User: A tyrosine on a helix beside cysteine-rich loops marks this site on a 4Fe-4S dicluster domain-containing protein from Chloroflexota.

The target is: MARYALVIDTTKCVGCGACKKACQIRNDLPEGSSYIHFVTQGDPAQPTFLPVQCQHCANPPCASVCPARATHHSDEGVVLVKEKKCVGCKYCQVACPYQARIFDEERGVADKCWLCLDDVRAGKNPACVNACVMGARIFGRRDDPGSEVARLIASGRAQPLHPEFGTEPGVLYYIL

The starting minibinder is: GGSEVMRRFVEYDAKKIARTMRERGYEDEEIREGLAEALARLIYAFKMKGKLSDEEEIELLKLAHKVLQ

A model of the two together, with the target as the first chain:
């Protein structure tokens, strides 16, 4: 998602799951399926919550392992799945180091966060961004120096999960 | 562990996936090249996660080459 960034402010996230629920509703996901999962870190009494979804990597392992090239970048650099090309191998699920892939058992295809790209192209925010009452999800154009995401990235405090993987995520985590 | 999982992908699941791709109209050259690339990248991904030794990686790459002949 080279044009966009999603910055998750872990100092504001309280782990309430509103983003996960809104995503499930927006995408009509079956019960028990989610594009977003939570990792907890730190002191169990005062944990840091890390909501994790597809990172929309610039160097995505999931695309590299796709034998049918169903996994690809949109014009904006968002990682997408062409469902009609997907052969159901689950290689992408195995290869993703963030565990951000699920499988749609009913349709027999890989599934994941798609950044609500239709809404984003219409100038709207993703459903997970709209649902966060803590203001912990900041979305916008990273190629616009005036945007809040560009400012947060420039501060050096918004960092990818596991930069050593070389995936170059479009989702960044603001931490102290 | 990780070698057993990858061996199944290379020996068993790759053949099933090749059949599915053929049924969906992919040409034989596309299937062979696509699966060769995909398996090599998947083996590399397992290696980078610490799930394969150097020896296991080599064995799996040789197996992938054999299966796709």
């Amino acid at each position: 998602m080279a044009r966009y960034a999603l910055v998750i402010d872990t100092t504001k996230c309280v782990g309430c799951g509103a983003c996960k629920k809104a995503c499930q509703i927006r995408n009509d996901l079956p019960e028990g399926s989610s594009y977003i999962h939570f990792v907890t870190q730190g002191d169990p009494a005062q944990p840091t919550f890390l909501p994790v979804q597809c990172q929309h990597c610039a160097n995505p392992p999931c695309a590299s392992v796709c034998p049918a090239r169903a996994t690809h970048h949109s014009d904006e650099g968002v990682v997408l799945v062409k469902e009609k090309k997907c052969v159901g191998c689950k290689y992408c699920q195995v290869a993703c180091p963030y565990q951000a892939r699920i499988f749609d058992e009913e349709r027999g295809v890989a599934d994941k966060c798609w950044l609500c790209l239709d809404d984003v192209r219409a100038g709207k925010n993703p459903a997970c961004v709209n649902a966060c009452v803590m203001g912990a999800r900041i979305f916008g154009r990273r190629d616009d120096p005036g945007s809040e995401v560009a400012r947060l990235i420039a501060s050096g405090r918004a960092q990818p999960l596991h930069p050593e993987f070389g995936t170059e995520p479009g989702v960044l985590y603001y931490i102290l | 562990g990780g070698s057993e999982v990858m061996r199944r992908f290379v020996e068993y699941d790759a053949k099933k996936i090749a059949r599915t791709m053929r049924e969906r109209g992919y040409e034989d050259e596309e299937i062979r090249e696509g699966l060769a690339e995909a398996l090599a990248r998947l083996i590399y991904a397992f290696k980078m996660k610490g799930k394969l030794s150097d020896e296991e990686e080599i064995e799996l790459l040789k197996l992938a080459h054999k299966v796709l002949q």

How should I read the steps that follow?

Reply: Every structure and every change in binding is a computed prediction, not a measurement. Each step mutates the parent, meaning the best design so far, and is compared with it. The starting binder has no reliable placement on the target.

User: Does A38L, in the binder's second helix, disrupt association with the target?

Reply: Yes, predicted association is weaker, so the parent stays. Neither version docks convincingly, so contacts cannot explain why the larger side chain fares worse.

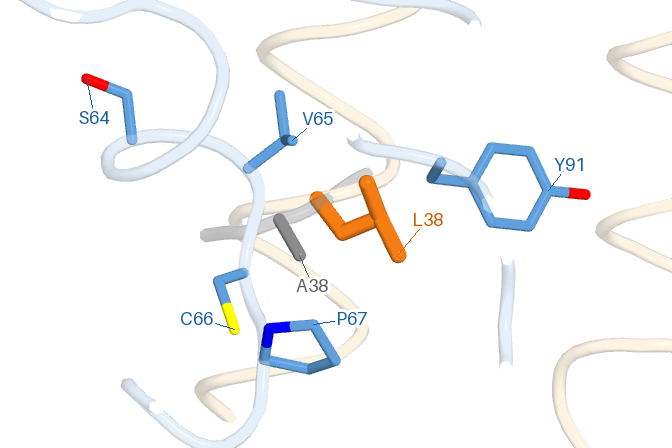
Binder mutation A38L with target S64, V65, C66, P67 and Y91; close-ups show the old side chain in gray, the new in orange and target residues in blue. The close-ups each come from a single predicted structure, whose polar contacts are dashed; some don't hold up in repeat predictions, and the text doesn't count them.

User: Does I17A+L39G make the binder stick better?

Reply: No, modelled binding is worse, and the pair is dropped. There is still no dependable interface to inspect. Removing a large hydrophobic side chain from each of the first two helices may loosen the fold, especially since glycine favors helices poorly, but neither mutation can be blamed alone.

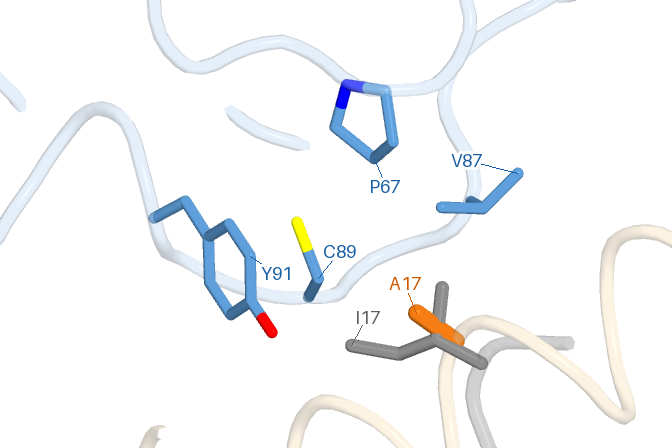
Binder mutation I17A with target P67, V87, C89 and Y91.

User: Would M21F, in the first helix, likely compromise the binder's hold?

Reply: Yes, the hold is predicted to weaken, so methionine stays. A rigid ring replaces a flexible chain, but with both placements uncertain, no contact accounts for the loss.

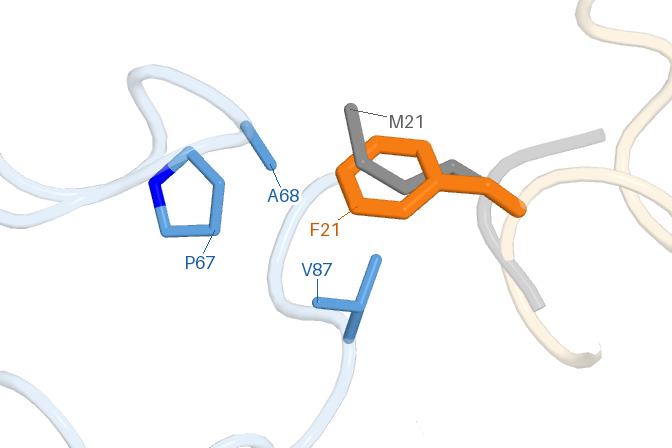
Binder mutation M21F with target P67, A68 and V87.

User: Does G34K disrupt association?

Reply: Yes, computed association suffers, and the parent is kept. Lysine adds length and positive charge to the second helix, yet the binder still finds no settled position, leaving the cause open.

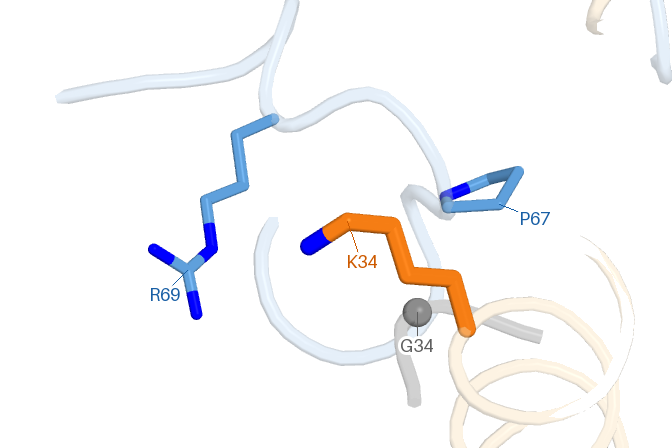
Binder mutation G34K with target P67 and R69.

User: Does Y26L help the binder stick?

Reply: No, binding is expected to worsen, so tyrosine remains. The loop between the first two helices loses an aromatic ring and its hydroxyl, but the docking is too uncertain to show what that costs at the interface.

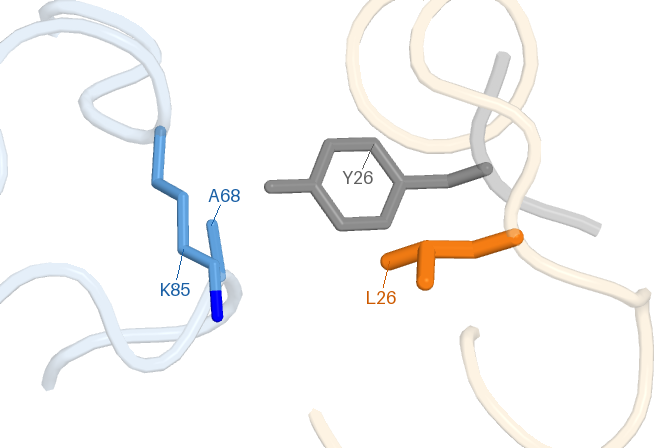
Binder mutation Y26L with target A68 and K85.

User: Would I17T likely compromise the hold?

Reply: Unlikely; the predicted hold tightens, and this becomes the parent. The binder now takes a definite position, with T17 in its first helix resting against target C89 and hydrogen bonding to target Y91. Threonine keeps isoleucine's branched shape while being smaller and carrying a hydroxyl, which plausibly suits a spot next to a partly polar tyrosine.

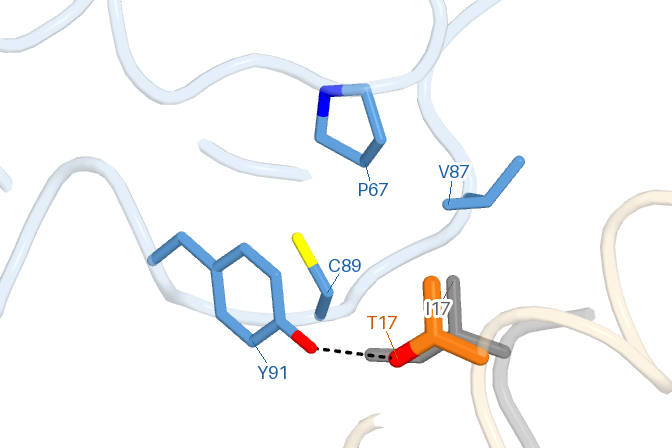
Binder mutation I17T with target P67, V87, C89 and Y91.

User: Does G34R+A38S disrupt association?

Reply: No, association is strongly promoted in the prediction, and both mutations carry forward. Binder G34 only grazes target P67, whereas R34 hydrogen bonds to its backbone and lies against both it and target R69, despite the two arginines' like charges. Binder S38 keeps alanine's contacts with target V65, P67 and Y91 and adds a hydrogen bond to the V65 backbone.

Elsewhere, binder R41 gains a hydrogen bond to the backbone of target S64 and binder A45 meets target A95, while binder Y26 loses its bond to the backbone of target K85. The new backbone bonds probably anchor the second helix, though the two mutations' shares cannot be separated.

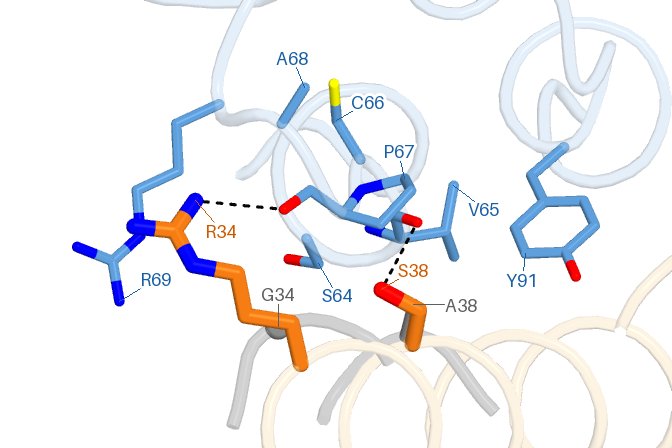
Binder mutations G34R+A38S with target S64, V65, P67, R69 and Y91.

User: Does Y26R make the binder stick better?

Reply: No, predicted binding is far worse, and the parent stands. Binder Y26 merely brushes target A68, and arginine finds no lasting partner. Farther away, binder S38 loses its packing against target V65, and binder R41 its bond to target S64. Since leucine also fares worse here, the tyrosine may support the loop that positions the helices.

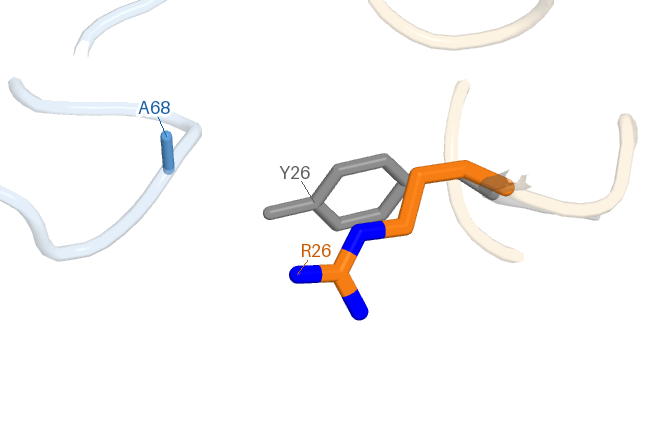
Binder mutation Y26R with target A68.

User: Would L52V likely compromise the hold?

Reply: Unlikely; the modelled hold stays about the same, and the mutation is not kept. Neither side chain at this loop position engages the target steadily. The contact between binder A45 and target A95 disappears, apparently at little cost.

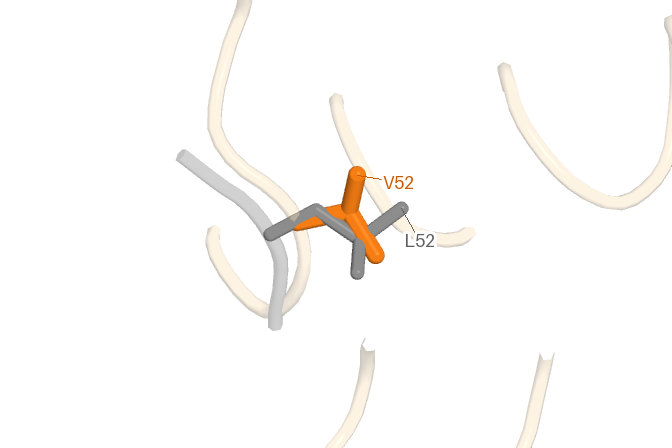
Binder mutation L52V, with no target residue close enough to draw.

User: Does M21W disrupt association?

Reply: Yes, predicted association is severely disrupted, so the parent stays. Binder M21 nestles against target P67 and V87, and with tryptophan the binder no longer docks reliably. Together with the earlier phenylalanine result, this suggests that the space suits a slender, flexible chain better than an aromatic ring.

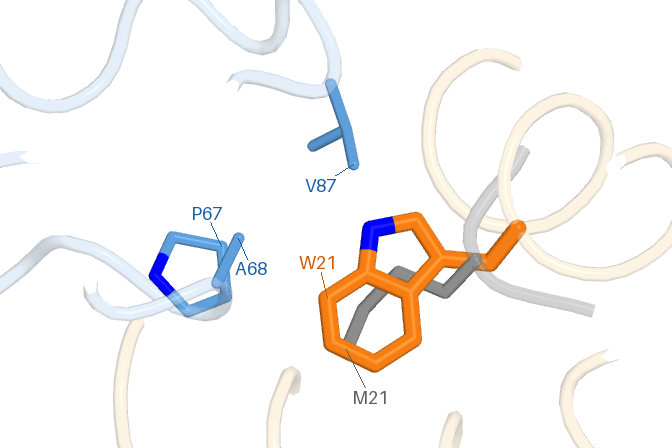
Binder mutation M21W with target P67, A68 and V87.

User: Does K49M make the binder stick better?

Reply: Yes, it improves computed binding and joins the parent. Binder K49, in the second helix, touches target P97 and hydrogen bonds to the backbone of target V94. Methionine gives up the bond and keeps the proline contact. An uncharged chain probably suits this nonpolar patch because it avoids the cost of drawing a charge partly out of water.

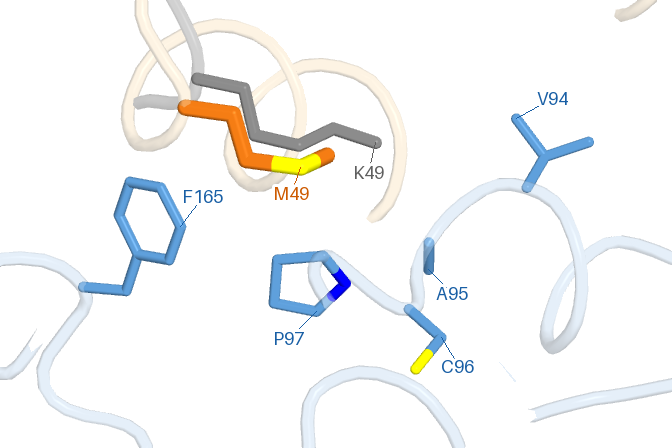
Binder mutation K49M with target V94, A95, C96, P97 and F165.

User: Would F46R likely compromise the hold?

Reply: Unlikely; the hold is expected to stay much the same, and the parent keeps phenylalanine. Both side chains reach from the second helix to target V94, and arginine adds a hydrogen bond to its backbone. Binder F9 also meets target K90, binder M49 meets target A95, and binder R24 bonds to the backbone of target K84. These additions bring no clear benefit, perhaps because placing a charge against valine offsets them.

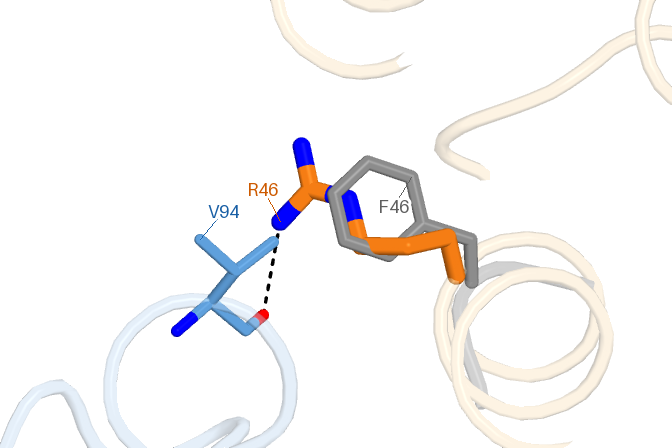
Binder mutation F46R with target V94.

User: Does E27S disrupt association?

Reply: No, predicted association is essentially unaffected, and the parent is unchanged. Neither glutamate nor serine at this loop position keeps contact with the target, so the negative charge seems to matter little.

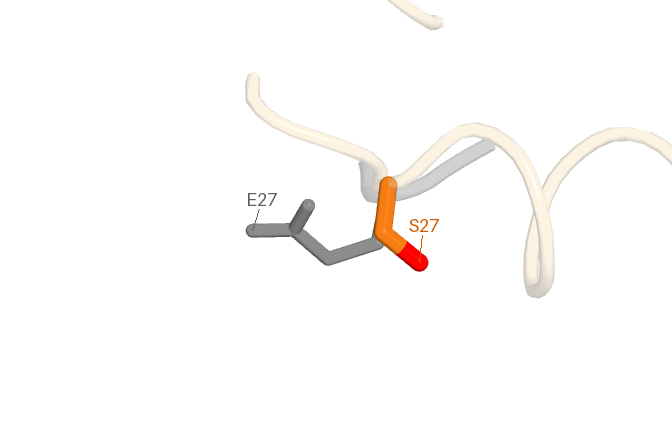
Binder mutation E27S, with no target residue near enough to show.

User: Does K15R help the binder stick?

Reply: No, modelled binding stays roughly where it is, so lysine remains. The swap preserves a positive charge on the first helix, and neither residue has a steady partner on the target.

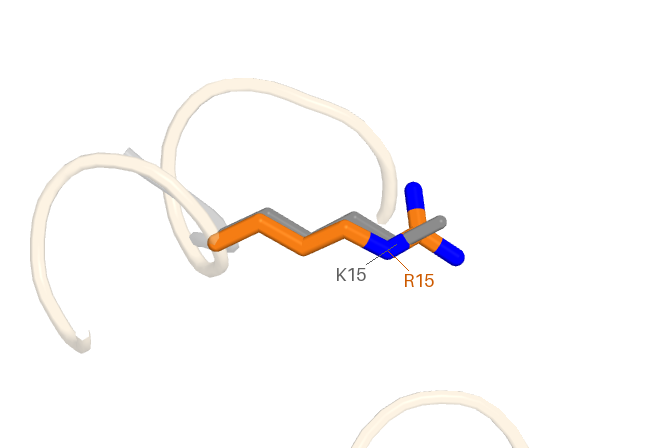
Binder mutation K15R, with no target residue within drawing range.

User: Would F9Q likely compromise the hold?

Reply: Yes, the predicted hold loosens, and the mutation is dropped. Binder F9, in the first helix, leans on target Y91 and V94, while glutamine reaches only V94. The bond from binder R41 to the backbone of target S64 also goes. A polar amide is probably a poor substitute for a ring against the target's tyrosine.

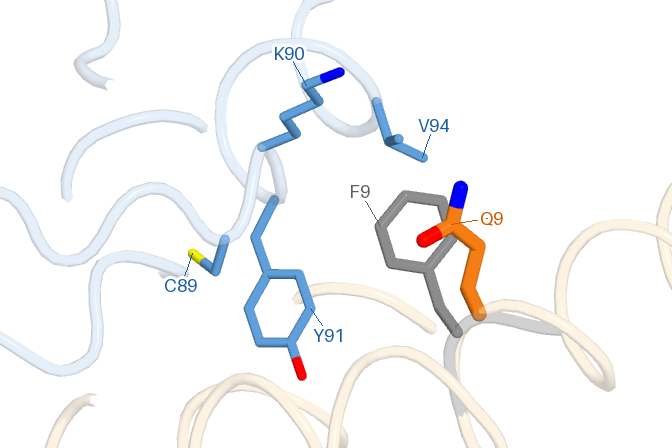
Binder mutation F9Q with target C89, K90, Y91 and V94.

User: Does A14P disrupt association?

Reply: Yes, computed association falls sharply, so alanine stays. Either residue only skims target Y91, but the surrounding interface shifts. Binder F9 and L39 lose contact with that tyrosine, and binder R41 loses its bond to target S64. New contacts from binder R8 to target V94 and binder Y12 to target Y91 do not compensate, nor does a bond from binder R24 to the backbone of target K84. Proline lacks the backbone hydrogen that a helix needs, so it probably distorts the first helix.

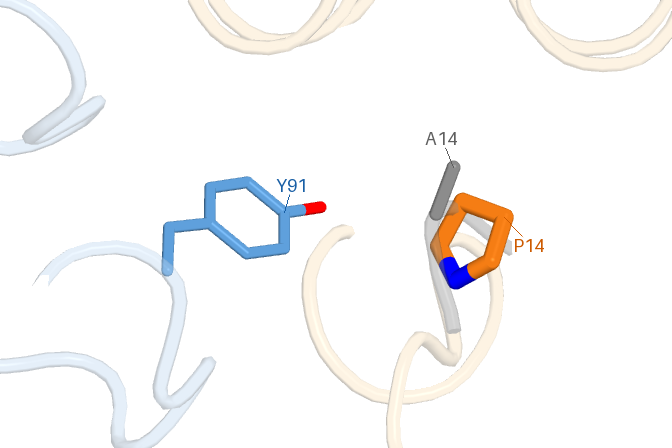
Binder mutation A14P with target Y91.

User: Does M6L make the binder stick better?

Reply: No, predicted binding is about level, and the parent is retained. Both hydrophobic residues sit in the first helix without lasting target contact. Binder F9 picks up a contact with target K90, to no evident effect.

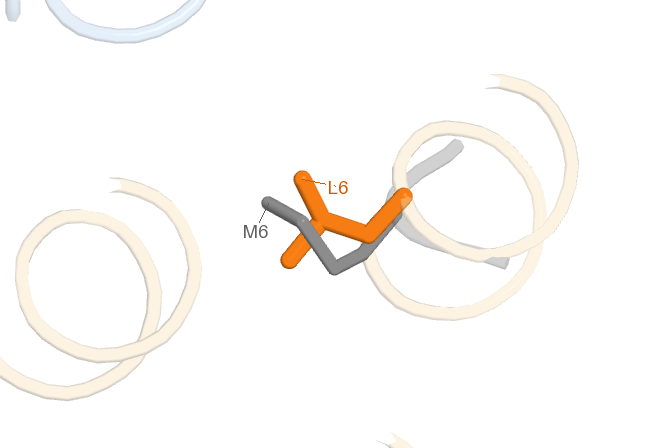
Binder mutation M6L, with no target residue close enough to appear.

User: Would K15R+F46R likely compromise the hold?

Reply: Unlikely; the modelled hold hardly changes, and the pair is not adopted. Binder position 15 still makes no steady target contact. Binder R46 again keeps phenylalanine's contact with target V94 and bonds to its backbone, while binder F9 and M49 gain target K90 and A95, respectively. Two mutations that are neutral separately remain so together.

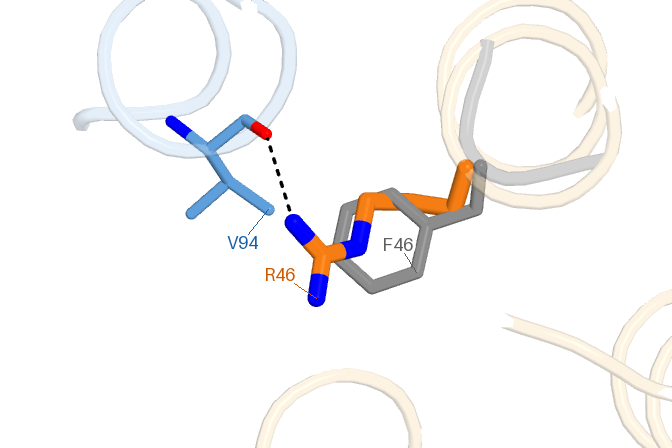
Binder mutation F46R with target V94.

User: Which design comes out best overall?

Reply: The one carrying I17T+G34R+A38S+K49M. It is predicted to bind far better than the start, with a confidently modelled interface.

Its sequence is: GGSEVMRRFVEYDAKKTARTMRERGYEDEEIRERLAESLARLIYAFKMMGKLSDEEEIELLKLAHKVLQ

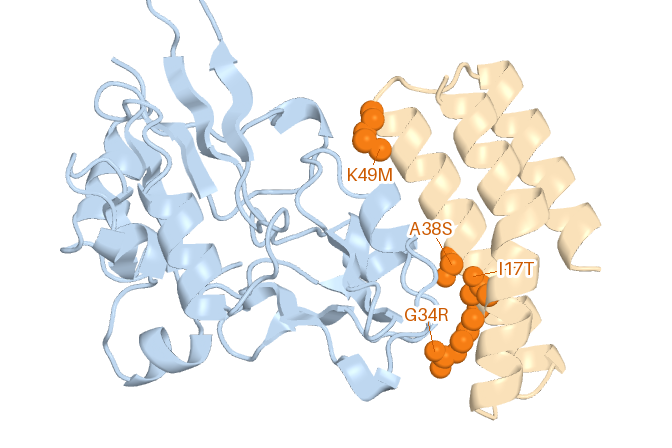
The whole final complex, with the target in pale blue, the binder in pale orange and the side chains that differ from the start as orange spheres.

User: What does this target want from a binder?

Reply: The predictions favor two helices covering a largely nonpolar surface. Binder F9, S38, L39 and L42 gather around target Y91, and binder L42 also touches target V65, V94 and A95. Binder M21 and L35 cover target P67, binder T20 and M21 meet target V87, and binder M48 reaches target F165. Among the binder residues compared, the preferences are an aromatic ring at 9, a small polar threonine at 17 beside target C89, a flexible methionine at 21 and an uncharged methionine at 49 against target P97.

They also favor side chains that hydrogen bond to the target's backbone: binder R24 to target C86, binder R34 to target P67, binder S38 to target V65 and binder R41 to target S64. The support for binder R34 and S38 applies to them as a pair. More contacts do not always improve predicted binding, since binder position 46 does about as well with phenylalanine as with arginine. The swaps at binder positions 6, 15, 27 and 52, which lack steady target contact, change little.

In the binder, the predictions argue most strongly against tryptophan at 21, proline within the helix at 14 and arginine in place of the loop's Y26, even though the last two positions hardly meet the target. Glutamine at 9 is also disfavored, as are A38L, G34K, M21F, Y26L and I17A+L39G, though that group is judged only on the starting design, whose placement is uncertain.